User: Which surface of the acyl-CoA thioester hydrolase YbgC does this antibody Fv cover?

Target: MLSEHSTELRVRYDECDPMGLVHHSNYLRYMEIARTELFRASGGNYRDLEASGLFVVVVRIECNYRQPAKYDDLLTIHVQIDRVTEAKIEQSYRVERDGLSLLTAKITLAVINSAGRPQRIPDSLR

Starting Fv: VH: QVQLQQWGAGLLKPSETLSLTCAVYGGSFIKYHYSWIRQPPGKGLEWIGEIYYKGTTNYNPSLKSRVTMSVDTSKNQFSLKVSSVTAADTAVYFCARLREFFKGIYVWGKGTTVTVSS VL: QSVLTQPPSASGTPGQRVSISCSGSSSNIGAEFVWWYQQLPGTAPKLLIFTDHKRPSGVPDRFSGSKSGTSASLAISGLRSEDEADYYCAAREENTEPIVFGTGTKVTVL

Modelled complex:
């Protein structure tokens, strides 16, 4: 499992409010894209993991909004795996535009089965 | 594998402008932040500022009025200028490259000693 | 001007464990990653610990970093004579992101 990854994306018109600023909820989607690409770059695939009966879920998100992103900005989203315990994955995120930090975040993930019961973090995510 | 080579004038008179340049070898210049740090004789480290390869800067607030950084991407170089120097600017000056992720300093230049005479 | 506070010195005999504290605030250590640097006499600093506790390739596992609240700690287990150096913590301020260094700790091996 790679310990870090970066993903670029372009802010779309429909992600913004009437002032052209990214709605705060869309940063959660940007970060989800980044952790999905981290897993993909590590040779994994969430679809295959889910077919095996394991589902990654968000337990906690903490965001610090520093400066807004705007329509047509090119964002770089950095993700690092800080720690993997028996039951949780702790990650840190930074969203940047041209080297300027727009948002930092910490996300805690867990794994559940199809019955919604907590599972040990599988080796493919370690 | 990434190496930093730095140069510039090491002896200045008060009121002159300090000018240092750092070149990046053995890796890509683009997509990184670069920084300058100084260390007065026998003292600790002081961050001067940083510059992104596209030119965005962030300077130490206590030095901001006198500091200018620049990049020359065609030469894989970044530079520091400090105007109106005094004896308090006497130090070893290090250039540095930050990690792409979470922007901590991970590669340091060897340092350039700058002395401001009385 | 923010500063991270470290003890000015620490010492031990070969094989002992030495710990170096780094005290900051909620706006730096409490909000941002901590980095540790080793500076051998007459040389440039080198990275020892990144993002609170991670070691770069080539740094021995006897070096460890930790963080609690607004304080961080570097521990050196199995102290060796080559560990005699100055050690600096660093963190960014959370808002405008300047890097703030610790005051530095000279480690002496007795």

Expert: It covers several beta strands and nearby loops. The heavy chain reaches target Glu4, His78 and Arg94 on the strands, plus loop residues Asp98 and Gly99. The light chain meets target Gln80, Asp82 and the loop residue Arg66.

Every structure and binding outcome here is predicted by computation rather than measured. Numbering runs sequentially along each chain, and "the parent" means the best design so far.

User: Can the mutant with heavy phenylalanine 101 to valine out-bind the starting design?

Expert: Yes, it is predicted to, by a wide margin, and it becomes the parent. In CDR-H3, the phenylalanine lies against target Glu4, His5, Ser6 and His78. Valine keeps Glu4 and His78, and its backbone gains a hydrogen bond to target Arg94. The smaller side chain may let the loop settle better against the strands.

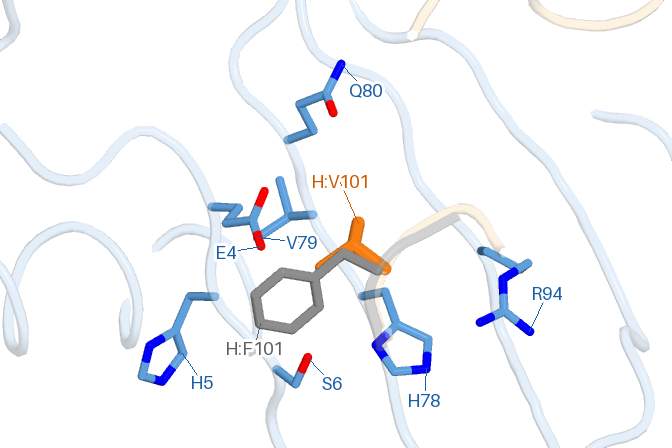
Heavy phenylalanine 101 to valine, with the old side chain gray, the new one orange, and target residues including Glu4, His78 and Arg94 blue. These views use one predicted model apiece and draw its polar contacts as dashes; the discussion ignores those that don't recur across predictions.

User: Does heavy histidine 33 to glutamine leave the target bound more firmly than the parent does?

Expert: No, far less firmly in the prediction. This CDR-H1 histidine rests on target Gly99 and hydrogen-bonds to its backbone. The mutant has no reliable placement on the target. Glutamine can also form hydrogen bonds, so the ring's shape probably matters.

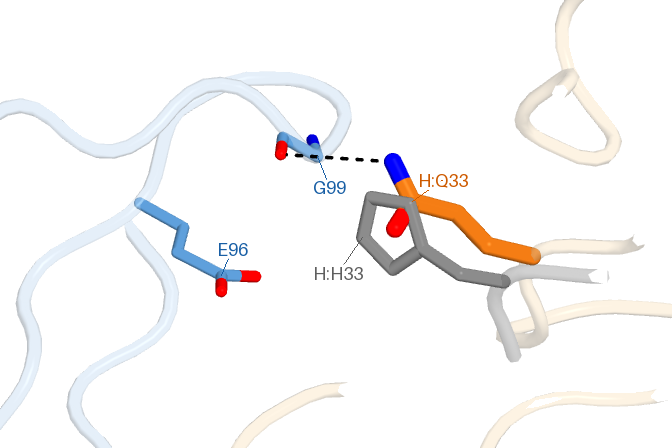
Heavy histidine 33 to glutamine, beside target Glu96 and Gly99.

User: Is binding gained or reduced with heavy tyrosine 52 to arginine?

Expert: Predicted binding is sharply reduced. The CDR-H2 tyrosine covers target Asp98 and Gly99, and no trustworthy complex emerges with arginine. Despite the nearby acid, a flexible positive side chain seems a poor substitute for a flat ring.

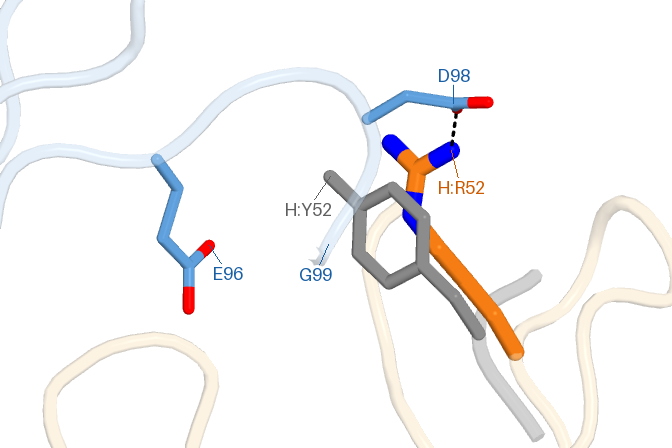
Heavy tyrosine 52 to arginine, near target Glu96, Asp98 and Gly99.

User: Can heavy lysine 31 to glutamate beat the parent?

Expert: No, it is predicted to fall far short. The CDR-H1 lysine only grazes target Glu8, yet the mutant cannot be placed with confidence. Repulsion between the two glutamates is a plausible cause.

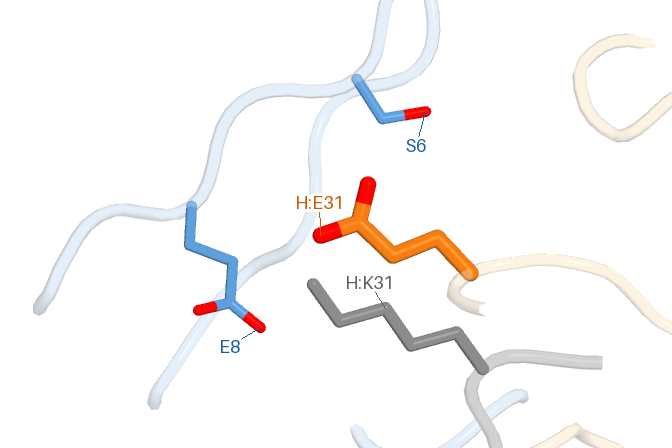
Heavy lysine 31 to glutamate, with target Ser6 and Glu8.

User: Is the target held more firmly with light glutamate 97 to tyrosine?

Expert: No, the modelled hold is much weaker. This CDR-L3 glutamate forms a salt bridge with target Arg66 and a hydrogen bond to target Ser101. Tyrosine leaves the binding arrangement uncertain, presumably because it removes the charge pairing and adds bulk.

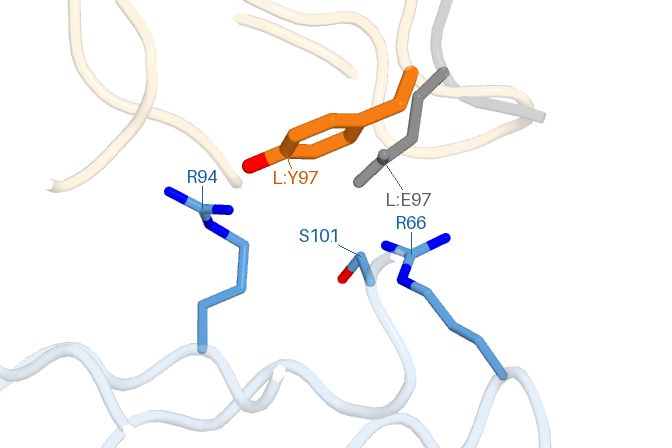
Light glutamate 97 to tyrosine, near target Arg66, Arg94 and Ser101.

User: Does binding rise or fall with heavy glutamate 100 to arginine?

Expert: Computed binding rises greatly, making this the parent. Either residue at this CDR-H3 position leans on target His78 and hydrogen-bonds through its backbone to target Arg94. Elsewhere, heavy Lys31 gains a salt bridge with target Glu8, while heavy Thr56 loses its hydrogen bond to the target Asp98 backbone. The new bridge may help, but the local contacts do not explain the gain.

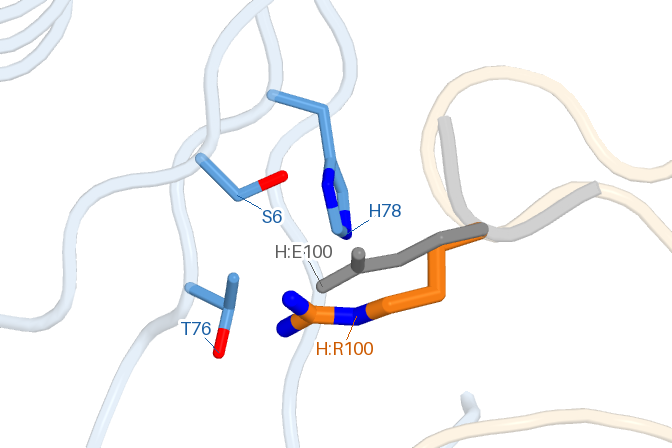
Heavy glutamate 100 to arginine, with target Ser6, Thr76 and His78.

User: Can a mutant combining heavy arginine 100 to glutamate, phenylalanine 102 to methionine and tyrosine 106 to alanine out-bind the parent?

Expert: Yes, it is predicted to, and all three CDR-H3 replacements carry forward. The restored Glu100 keeps the same contacts. Met102 lies on target Gln80, Ser92 and Tyr93 as phenylalanine does, but no longer on Arg94. Neither residue at 106 touches the target consistently. Heavy Thr56 regains its bond to target Asp98, and light Lys54 settles against target Asp82. No single replacement can take the credit, so this does not show that glutamate beats arginine at 100.

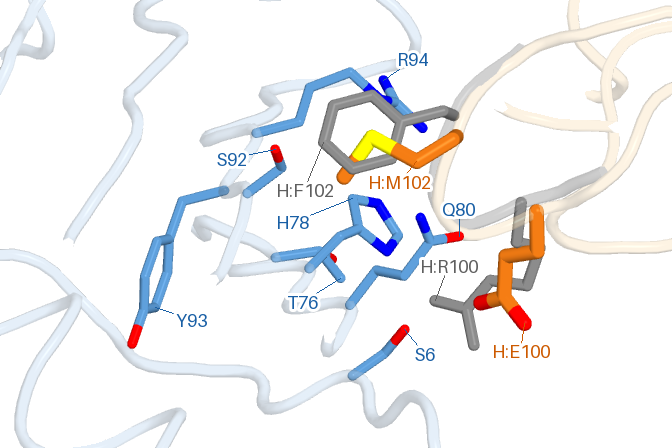
Heavy phenylalanine 102 to methionine and arginine 100 to glutamate, among target His78, Gln80, Ser92, Tyr93 and Arg94.

User: Does heavy valine 101 to aspartate give a firmer grip?

Expert: No, the expected grip is far weaker. Valine sits against target Glu4 and His78, whereas the aspartate mutant finds no dependable position. Burying a charge is costly, and probably more so beside the acidic Glu4.

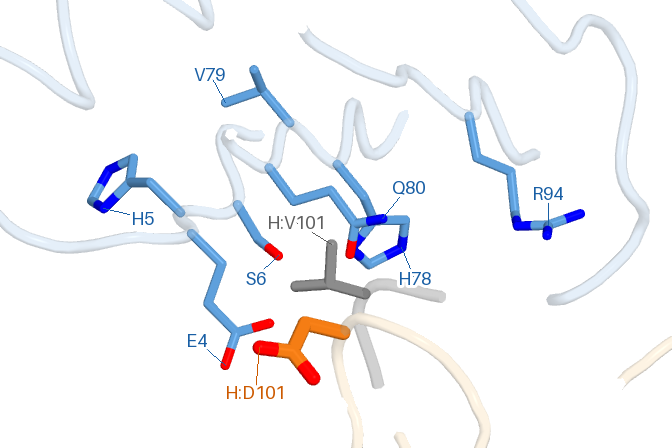
Heavy valine 101 to aspartate, near target Glu4, His78 and Arg94.

User: Is binding gained or reduced with heavy tyrosine 52 to histidine?

Expert: Neither; predicted binding is about the same, and the parent stays. Histidine covers target Asp98 and Gly99 just as tyrosine does. Together with the arginine result, this suggests that a flat ring matters here and the hydroxyl is dispensable.

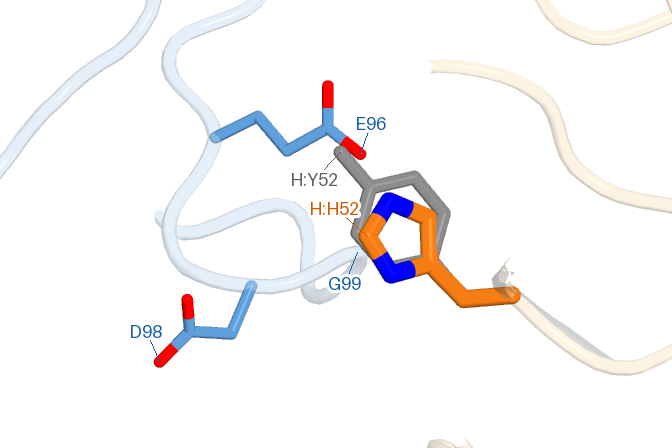
Heavy tyrosine 52 to histidine, beside target Glu96, Asp98 and Gly99.

User: Can heavy arginine 99 to glutamate, heavy lysine 103 to leucine and light histidine 53 to phenylalanine together outdo the parent?

Expert: No, they fall well short in the prediction. In CDR-H3, position 99 loses its salt bridge with target Glu4 and merely brushes target Gln80. Leu103 still leans on target Arg94, without lysine's like charge. In CDR-L2, Phe53 loses histidine's hydrogen bond to the target Asp82 backbone. Heavy Met102 and light Lys54 also stop packing against Gln80. These losses probably outweigh any relief from repulsion, though the individual effects cannot be separated.

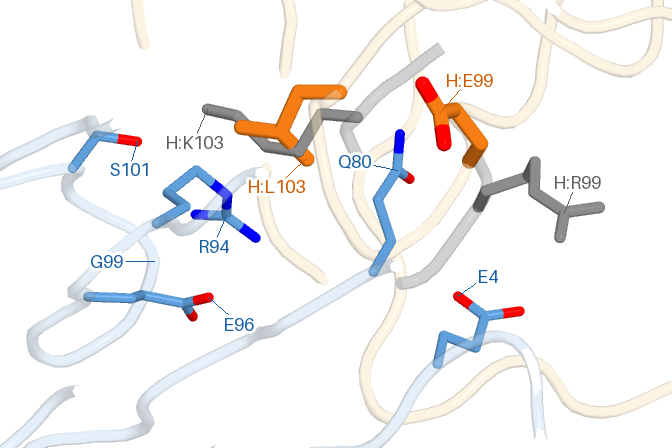
Heavy lysine 103 to leucine and arginine 99 to glutamate, with target Glu4, Gln80, Arg94 and Glu96.

User: Does heavy lysine 54 to leucine leave the target more firmly bound?

Expert: No, less firmly, as modelled. The CDR-H2 lysine makes a salt bridge with target Asp98, which leucine hardly reaches. Heavy Lys103 gains a bridge to target Glu96, and light Glu97 a hydrogen bond to target Ser101, but these apparently do not compensate.

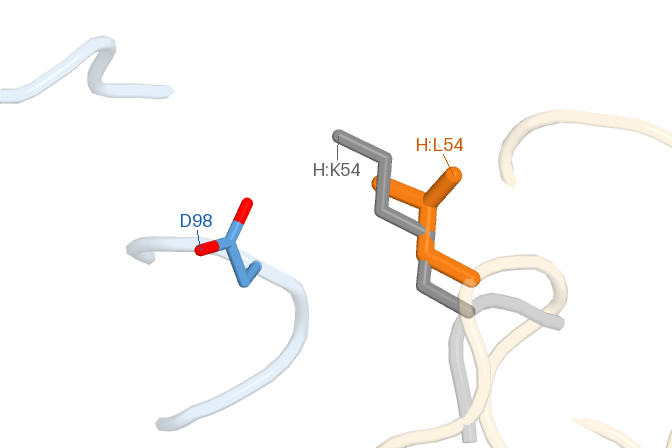
Heavy lysine 54 to leucine, next to target Asp98.

User: Does light phenylalanine 50 to valine strengthen or weaken binding?

Expert: It greatly weakens predicted binding. This framework phenylalanine only skims target Gln80, and valine makes no lasting contact. Light Lys54 loses its packing on Gln80, although the same bonds to target Glu96 and Ser101 appear as in the previous mutant. Direct contact hardly explains so large a drop; the ring may brace neighbouring loops.

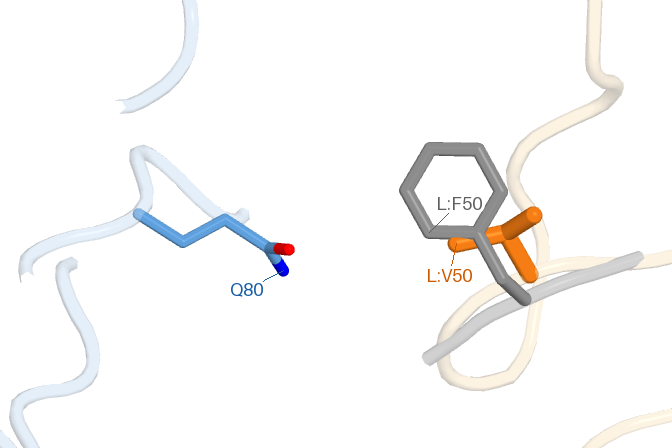
Light phenylalanine 50 to valine, near target Gln80.

User: Can the light phenylalanine 33 to tyrosine mutant out-bind the parent?

Expert: No, its computed binding falls short. The CDR-L1 phenylalanine rests on target Asp82 and Ser92. Tyrosine keeps Ser92, hydrogen-bonds to it and reaches target Lys106, but both it and light Lys54 lose their packing on Asp82. Light Lys67 also comes near the like-charged Lys106. The added hydrogen bond seems not to repay that shift.

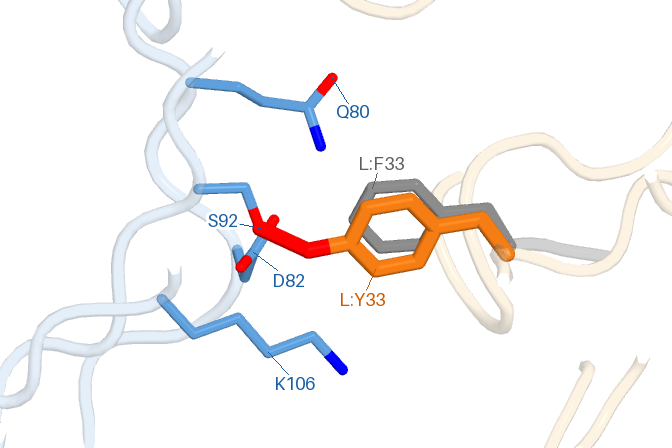
Light phenylalanine 33 to tyrosine, among target Gln80, Asp82, Ser92 and Lys106.

User: Is the target bound more firmly with heavy arginine 99 to asparagine, glutamate 100 to tyrosine and lysine 103 to glutamine?

Expert: No, far less firmly, according to the prediction. In the parent, these residues meet target Glu4, His78 and Arg94; the mutant has no convincing bound arrangement. Losing the salt bridge from heavy Arg99 may contribute, but that replacement is never tested alone.

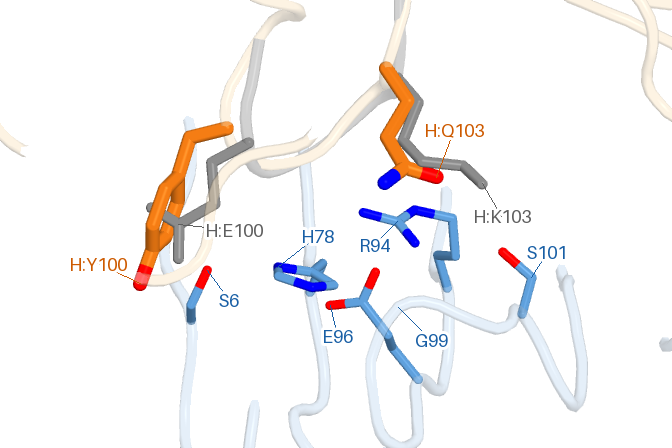
Heavy glutamate 100 to tyrosine and lysine 103 to glutamine, laid onto the parent's pose near target His78, Arg94 and Glu96.

User: Which design comes out best?

Expert: The one with heavy Val101, Met102 and Ala106, and with heavy Glu100 as at the start. It is predicted to bind far better than the starting Fv, with a confidently modelled interface.

Final Fv: VH: QVQLQQWGAGLLKPSETLSLTCAVYGGSFIKYHYSWIRQPPGKGLEWIGEIYYKGTTNYNPSLKSRVTMSVDTSKNQFSLKVSSVTAADTAVYFCARLREVMKGIAVWGKGTTVTVSS VL: QSVLTQPPSASGTPGQRVSISCSGSSSNIGAEFVWWYQQLPGTAPKLLIFTDHKRPSGVPDRFSGSKSGTSASLAISGLRSEDEADYYCAAREENTEPIVFGTGTKVTVL

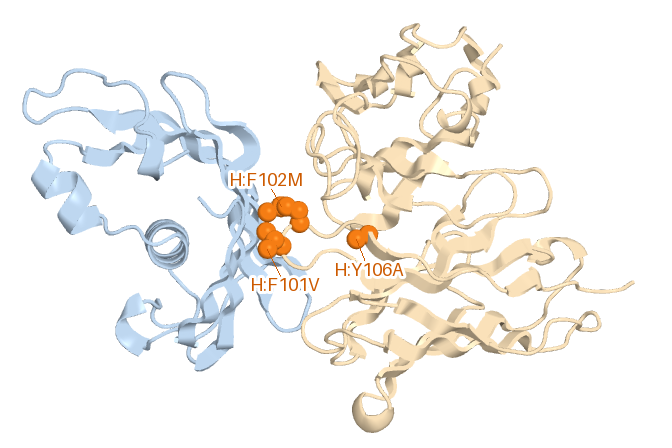
The whole final complex, with the target pale blue, the binder pale orange and side chains that differ from the start as orange spheres.

User: What does this target want from a binder?

Expert: On the strands, the predictions favor a compact nonpolar side chain at heavy 101, against target Glu4 and His78. Methionine fits at heavy 102 alongside alanine at 106, and heavy 100 accommodates arginine or glutamate. At the target's Asp98 and Gly99 loop, they favor histidine at heavy 33, a flat ring at heavy 52 and lysine at heavy 54.

They also favor keeping light Glu97 opposite target Arg66, heavy Lys31 near target Glu8 and, less certainly, heavy Arg99 opposite target Glu4, along with phenylalanine at light 33 and 50. They disfavor acids at heavy 31 or 101, arginine at heavy 52 and breaking those salt bridges. Even a residue with little direct contact, such as light Phe50, can be costly to shrink.